The binder, an antibody Fv, covered a strand surface rich in aromatic side chains, together with the charged loops around it, on a cold-shock domain (CSD)-containing protein from Bradyrhizobium.

Target sequence: MNQGRVLNWNPDRFFGFIRNDNEREADVFCHGSALPRGVDELKPGDRVSFDTEISKRTGKMQATNVRVLP

Starting design: VH: QVQLQQSGPRLVRPSQTLSLTCAISGDSITEDFVEWSWIRQSPSRGLEWLGRTLLFRRWRNDYAVSVKSRITVNPDTSRNQFTLQLNSVTPEDTALYYCARIQLPTAPGDEGVDYWGQGTLVTVSS VL: QSALTQPASVSGSPGQSITISCTGTSSNIGSSDDVSWYQQHPDKAPKVLLYEVSKRPSGVSSRFSGSKSGNTASLTISGLQAEDQADYHCSSPTYKFNYVFGGGTKLTVL

Predicted complex (target, then binder):
């Protein structure tokens, strides 16, 4: 379980990047499919909790189970 | 290996509809992290992005302002292909048409057109 | 008219360096770090050469470098070689998340 901050979000292409609170971790790609049903976008500056996985498609790290923190 | 194979007529009369097809092999049109796009190239305009379709929970289309009143990009999941329709063509629509896959980034700045079709030269002339 | 302005042609001798400019507006190049460059040899589809202003895909020579200042992106090719003779195109997203391209630059190696 990681926590971080949304750096940017492209609302027309449904992706953005999350900066991990752990400064030793790289920024993480987040596609809209990692968001809860009914949530299509994040906003820059949102605080989030998330897991990471290695994408089978790209072999690179991506976010999963992303939730906006209160 | 992803390959994009184009087909369609090379001569279209003014005022008619230009229709092209792009068949995808080595990837699925329903891939979440890519956009399926049309780009054309002419001597007077260079490369010109026309529009794209992508799948996120439903099909989402976006078109260049210059053509948005005349263009449709349609996915066909059963045939793993997508089409371009450009209505009411004029000789200014004469160009080399490419279909393309644009990959969403996996890291900041890792985006771009990674696969192009072979190109179809379409002439609009009576 | 292309949305991004490039010189129509540039030339150089083998071993020299040349720079190709790509000028847009604050609504595209001026507000985006997603500037890309494509190399296109005659009768072939374009291939990505640089992305995110200055990053090279695997297999692209370090002779190709990029930069951006204000509304202008630049592609620099050092140590020119005969096979660098091609058309070069720049692209940028806009604030509406559409793509625009430059008009292209024909590089001649003399």
């Amino acid at each position: 379980m990681n926590q971080g901050r949304v750096l940017n979000w492209n609302p027309d292409r449904f992706f953005g990047f999350i900066r991990n609170d752990n400064e030793r971790e790289a920024d993480v790609f987040c596609h809209g499919s990692a968001l809860p049903r009914g949530v299509d976008e994040l906003k820059p500056g949102d605080r989030v909790s998330f897991d990471t996985e290695i994408s089978k498609r790209t072999g690179k790290m991506q976010a999963t189970n992303v939730r906006v923190l209160p | 290996q992803v390959q994009l194979q184009q087909s369609g007529p090379r001569l279209v009369r003014p005022s008619q509809t230009l229709s092209l097809t792009c068949a995808i092999s080595g990837d699925s049109i329903t891939e979440d992290f890519v956009e399926w796009s049309w780009i054309r190239q002419s001597p007077s305009r260079g490369l010109e992005w026309l529009g794209r379709t992508l799948l996120f929970r439903r099909w989402r289309n976006d078109y260049a302002v210059s053509v948005k009143s005349r263009i449709t990009v349609n996915p066909d999941t059963s045939r793993n292909q997508f089409t371009l329709q450009l209505n009411s063509v004029t000789p200014e629509d004469t160009a080399l048409y490419y279909c393309a896959r644009i990959q969403l980034p996996t890291a900041p700045g890792d985006e771009g057109v990674d696969y192009w079709g072979q190109g179809t030269l379409v002439t609009v002339s009576s | 008219q292309s949305a991004l302005t490039q010189p129509a042609s540039v030339s150089g001798s083998p071993g020299q360096s040349i720079t190709i400019s790509c000028t847009g507006t604050s609504s595209n190049i001026g507000s985006s770090d997603d500037v890309s460059w494509y190399q296109q040899h005659p009768d072939k589809a374009p291939k990505v050469l640089l992305y995110e202003v200055s990053k090279r895909p695997s297999g692209v020579s370090s002779r190709f470098s990029g930069s951006k200042s204000g509304n202008t992106a630049s592609l620099t090719i050092s140590g020119l070689q005969a096979e660098d003779q091609a058309d070069y195109h720049c692209s940028s997203p806009t604030y509406k998340f559409n793509y625009v391209f430059g008009g292209g630059t024909k590089l001649t190696v003399l």

Nothing was measured in the laboratory; structures and effects alike were computed predictions. Binder residues carry the prefix HC (heavy chain) or LC (light chain), and unprefixed residues belong to the target. Numbering is sequential along each chain.

In the starting model, HC CDR1 lay against F29, H31 and R57, HC CDR2 covered F14 and reached D40, and HC CDR3 rested on F15, F17 and T58. HC E35 and HC E111 paired with R13, while LC CDR3 met the loop around D12. Each candidate was made from the best design so far, the parent, and compared with it.

HC F56->K, in CDR2, was predicted to be highly unfavorable for binding. The phenylalanine had packed against F14, H31, G32 and D40, whereas the lysine candidate could not be placed on the target with confidence. A flexible, charged chain was probably a poor substitute for a flat ring beside F14 and H31. The parent was kept.

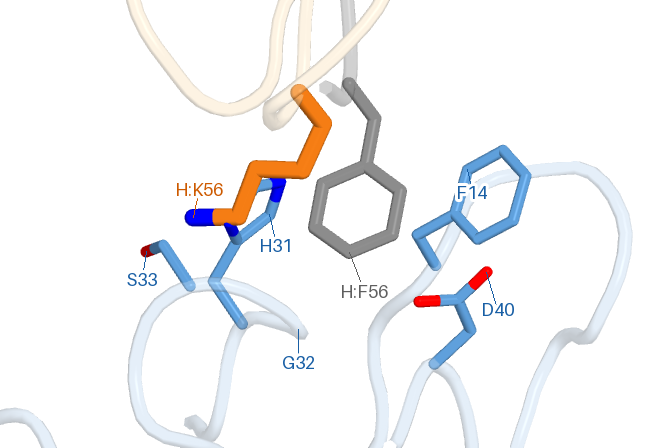
HC F56->K laid onto the parent's pose, with the old side chain in gray, the new one in orange, and target F14, H31, G32, S33 and D40 in blue. Dashes in these pictures mark polar contacts in a single prediction; the text goes by what most predictions agree on, which may be fewer bonds.

The HC T106->S candidate, edited in CDR3, was expected to show stronger binding than the parent. Serine kept the threonine's contact with T58 and added one with K60, although HC R57 lost its hydrogen bond to the L35 backbone. Removing the methyl group while retaining the hydroxyl may have eased the fit against these polar residues. The edit was carried forward.

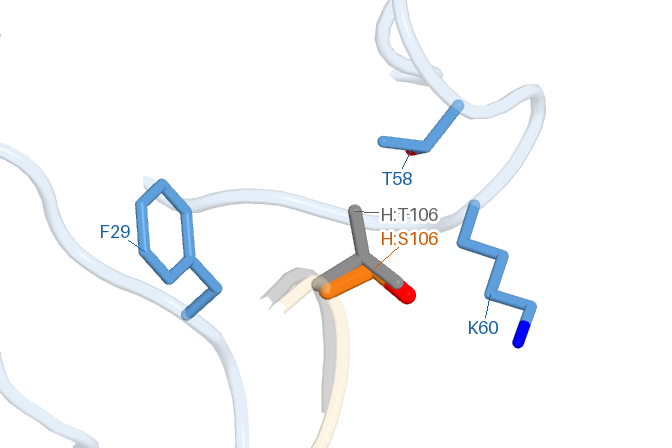
HC T106->S beside target F29, T58 and K60.

What HC S106->G did to predicted binding, relative to the parent, was reduce it. Packing against T58 and K60 gave way to glancing contact with F15, F17 and F29, and the pose shifted. HC A107 and HC P108 settled on F29, but HC P105 left F15, and both prolines left F17. Glycine may have made the loop too flexible to hold its position, and serine was retained.

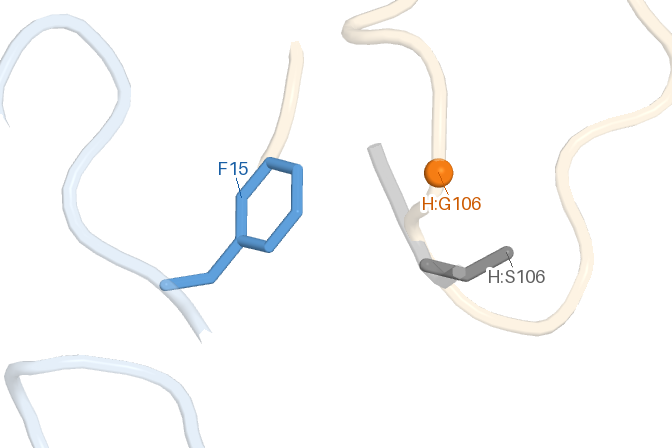
HC S106->G near target F15, with the parent laid onto the new pose.

HC F56->L likely disfavored complex formation, and by a wide margin. The parent's ring had lain against F14, H31, G32, S33 and D40, but with leucine no reliable binding arrangement emerged. Since leucine is also nonpolar, hydrophobicity alone appeared insufficient here. The edit was dropped.

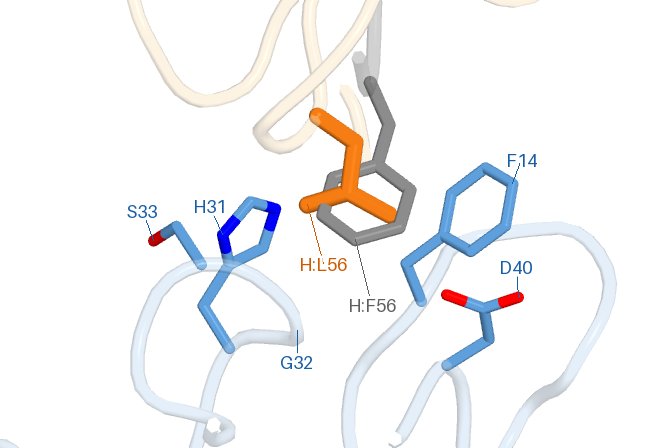
HC F56->L with target F14, H31, G32, S33 and D40.

With HC F56->H applied, modelled binding to the target was reduced. Histidine still packed against F14, H31 and G32 but no longer against S33 or D40. HC R60 also lost its salt bridge to D40, while HC R57 regained the L35 backbone. A smaller, more polar ring seemed to fill the role of phenylalanine only in part, and the parent stood.

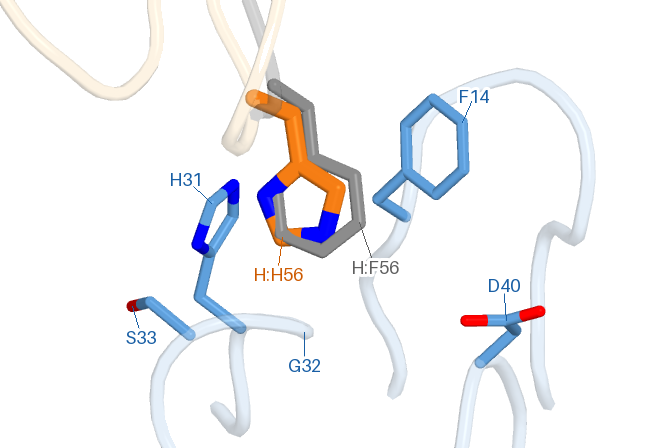
HC F56->H among target F14, H31, G32, S33 and D40.

LC D34->A, in CDR1, was computed to be favorable for binding. Neither side chain made steady contact with the target. Elsewhere, LC K96 gained a backbone hydrogen bond with N10 and HC R57 bonded to the L35 backbone, while HC L104 came away from R13. The benefit was presumably indirect, perhaps because removing the charge let neighboring loops settle differently. This candidate became the parent.

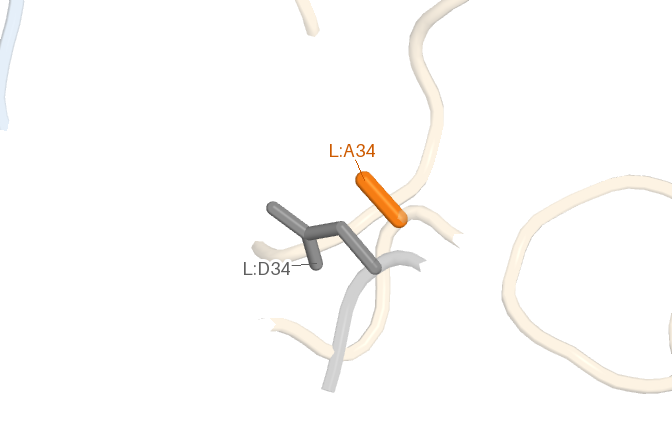
LC D34->A, with no target residue close enough to be drawn.

The HC F56->V candidate was expected to bind far more weakly than the parent. In place of the ring's packing against F14, H31, G32 and D40, there was no trustworthy model of the complex. Short, branched valine probably had neither the reach nor the flat face to cover this patch. Phenylalanine stayed.

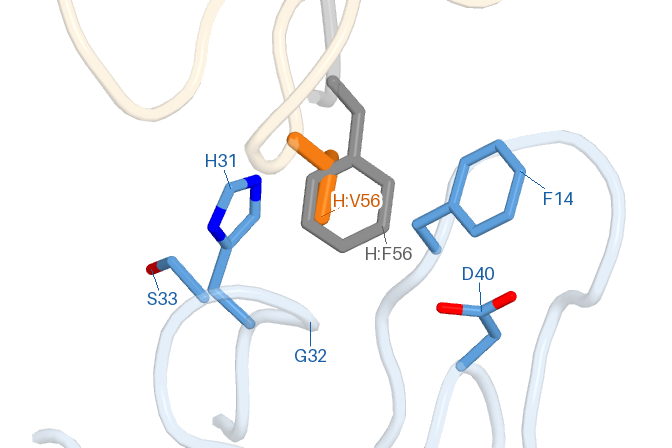
HC F56->V alongside target F14, H31, G32, S33 and D40.

The computed effect of HC R60->K, in CDR2, was to reduce binding. Lysine packed against F14 as arginine had, but formed its salt bridge with D12 instead of D40. Despite some new packing elsewhere, HC R52 lost its hydrogen bond to the D12 backbone, and HC R57 lost those to the L35 and V39 backbones. The longer reach and flat guanidinium group of arginine thus appeared to matter beyond its charge. The edit was not adopted.

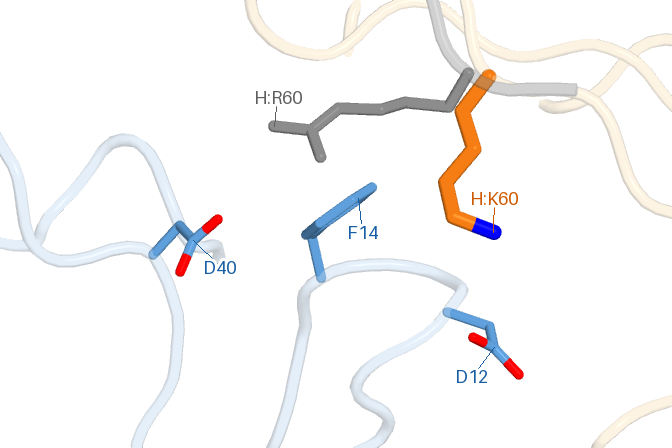
HC R60->K with target D12, F14 and D40.

HC F56->K, tried again on the updated parent, was predicted to strongly disfavor complex formation. Phenylalanine had still rested on F14, H31, G32 and D40, and lysine again left the binder's placement uncertain. The edits accepted in the meantime did not compensate, and the parent was unchanged.

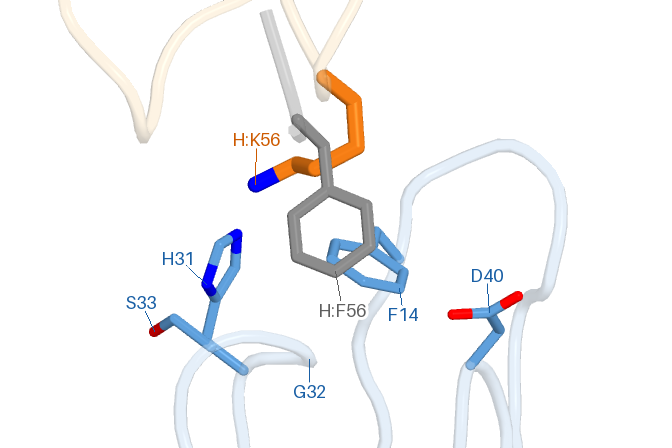
HC F56->K near target F14, H31, G32, S33 and D40.

With HC F33->Y applied in CDR1, predicted binding was enhanced. The ring remained against F29 and H31, exchanged contact with R57 for contact with Q62, and gained a hydrogen bond to target S33. Tyrosine plausibly suited this border between aromatic and polar surface, since it adds a hydroxyl without giving up the ring. The edit was retained.

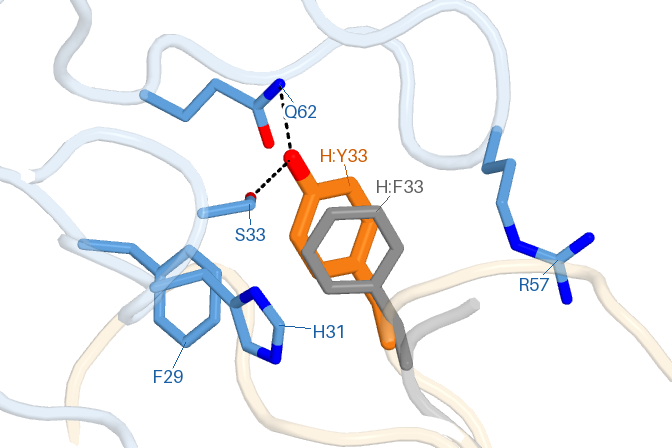
HC F33->Y with target F29, H31, S33, R57 and Q62.

HC R60->G was modelled as highly unfavorable for binding. Arginine had both packed against F14 and paired with D40, and without its side chain no dependable pose was found. Loss of these interactions, possibly with added flexibility in CDR2, may explain why glycine fared worse than lysine had. The candidate was discarded.

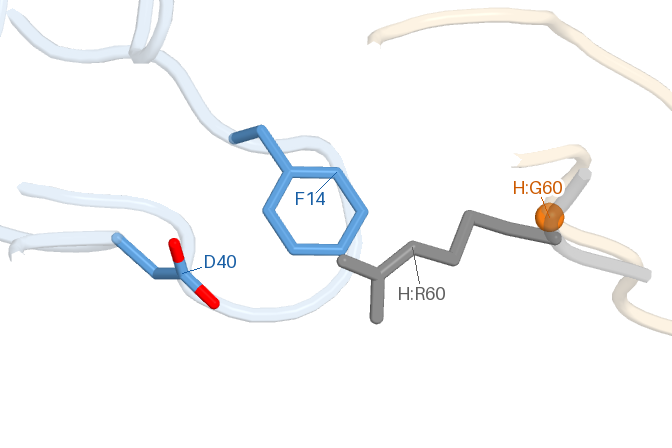
HC R60->G laid onto the parent's pose, beside target F14 and D40.

The HC F56->K candidate, remade with HC Y33 present, was expected to show much weaker binding than the parent. The ring's contacts with F14, H31, G32 and D40 once more gave way to an unresolved complex, suggesting that the gain in CDR1 could not offset their loss. The parent was kept.

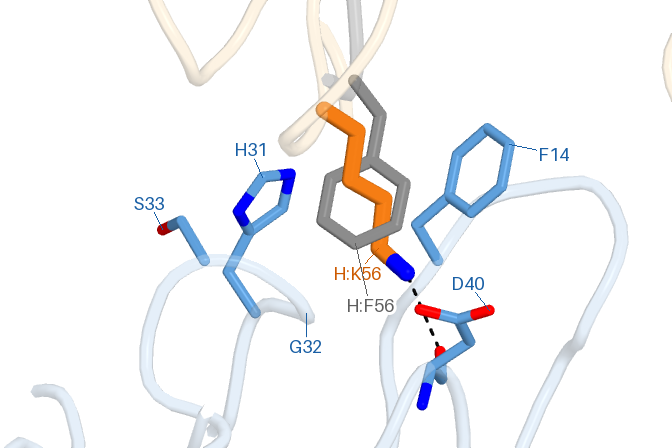
HC F56->K shown with target F14, H31, G32, S33 and D40.

What HC Q103->I, in CDR3, did to modelled binding was weaken it. Glutamine had only grazed R57 and T58, and isoleucine merely brushed R13, so direct contacts explained little. The backbone hydrogen bond between LC K96 and N10 disappeared, which may point to an indirect effect on loop arrangement. Glutamine was retained.

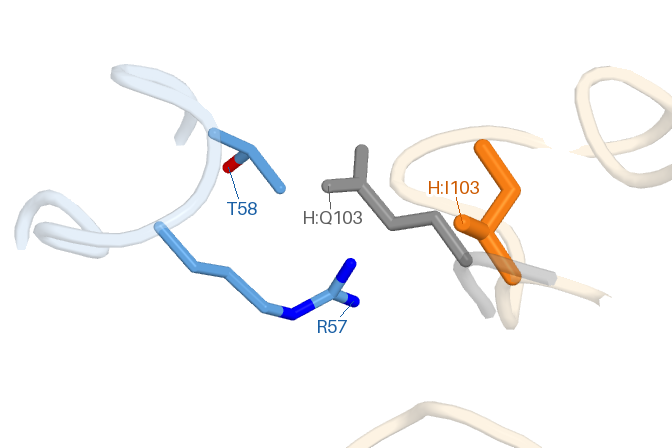
HC Q103->I near target R57 and T58.

LC Y95->L, in CDR3, likely disfavored complex formation. Tyrosine had made light contact with N10, whereas leucine had no persistent partner on the target. HC R52 and HC L104 gained packing against R13, but the hydrogen bonds from LC K96 to N10 and from HC R52 to the D12 backbone were lost, and HC D62 approached the like-charged D12. The tyrosine may have helped position its neighbors, and it was left in place.

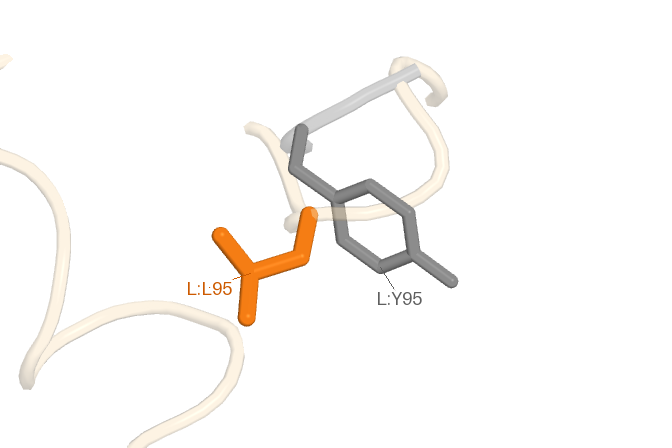
LC Y95->L, with no target residue near enough to appear.

With HC D32->L applied in CDR1, computed binding was enhanced. In the parent, aspartate only skimmed R57. Leucine made a backbone hydrogen bond with H31, as aspartate had in the starting design, while HC Y33 lost its bond to S33. Because a leucine side chain cannot form hydrogen bonds, the gain probably reflected how the loop sat. This candidate became the parent.

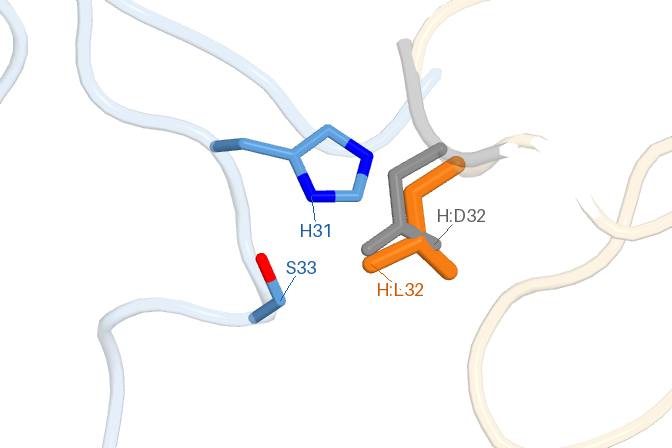
HC D32->L beside target H31 and S33.

HC S106->F was predicted to be unfavorable for binding. Serine had rested on T58 alone, and phenylalanine spread over F29, T58, K60 and Q62. However, HC Y33 lost its packing against R57, and HC P105 lost that against F29. The bulky ring seemed to win its contacts at the expense of its neighbors, and the edit was dropped.

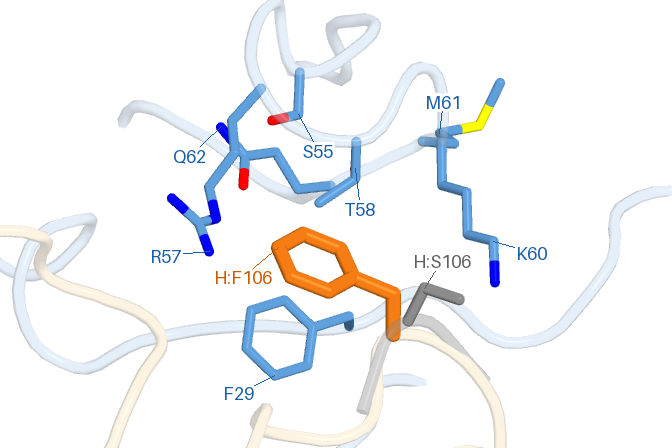
HC S106->F among target F29, S55, R57, T58, K60, M61 and Q62.

The HC E111->A candidate, edited in CDR3, was expected to bind far more weakly than the parent. The salt bridge to R13 vanished, and alanine made no lasting contact in its place. HC P105 also left F29 and HC D62 neared D12, although HC L104 gained packing against R13 and HC F56 against S33. Packing apparently could not replace an acidic partner for R13, so glutamate was kept.

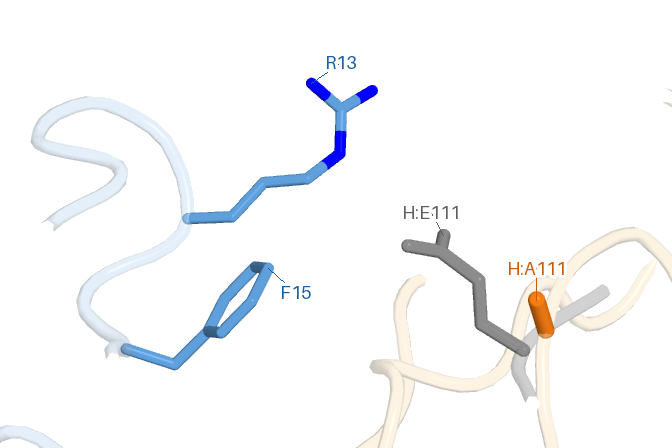
HC E111->A with target R13 and F15.

The best design overall combined HC D32->L, HC F33->Y, HC T106->S and LC D34->A. It was predicted to bind far better than the starting design, and its interface was modelled with confidence.

Final design: VH: QVQLQQSGPRLVRPSQTLSLTCAISGDSITELYVEWSWIRQSPSRGLEWLGRTLLFRRWRNDYAVSVKSRITVNPDTSRNQFTLQLNSVTPEDTALYYCARIQLPSAPGDEGVDYWGQGTLVTVSS VL: QSALTQPASVSGSPGQSITISCTGTSSNIGSSDAVSWYQQHPDKAPKVLLYEVSKRPSGVSSRFSGSKSGNTASLTISGLQAEDQADYHCSSPTYKFNYVFGGGTKLTVL

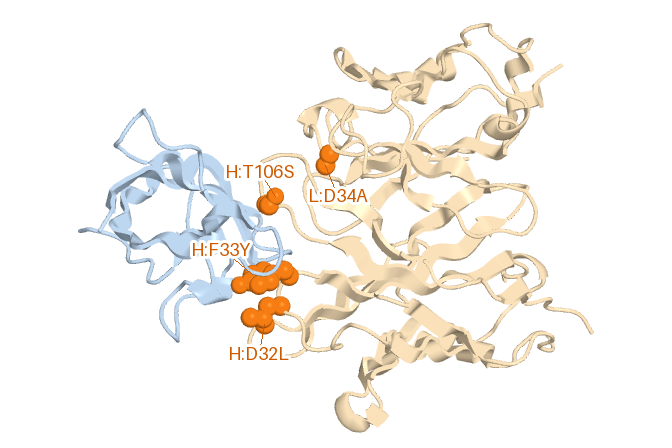
The whole final complex, with the target in pale blue, the binder in pale orange and the side chains that differ from the start as orange spheres.

Against this target, the predictions favored aromatic packing flanked by well-placed salt bridges. Among the positions edited, the interface depended most on phenylalanine at HC 56 against F14 and G32, arginine at HC 60 spanning F14 and D40, and glutamate at HC 111 facing R13. In the final model, HC E35 also paired with R13, HC R57 held D40 and the preceding backbone, and HC L104, HC P105 and HC P108 together covered F15, F17 and F29, although no edit tested these residues.

Around that core, the predictions preferred tyrosine at HC 33 against F29, H31 and Q62, and a small, polar serine at HC 106 beside T58. Leucine at HC 32 and alanine at LC 34 were favored over aspartate, probably through loop positioning. The predictions argued against replacing the HC 56 ring, even with histidine or an aliphatic group, against shortening HC R60 or neutralizing HC E111, and against glycine or a bulky ring at HC 106. They also favored keeping HC Q103 and LC Y95 over the aliphatic replacements tried, even though both residues scarcely met the target.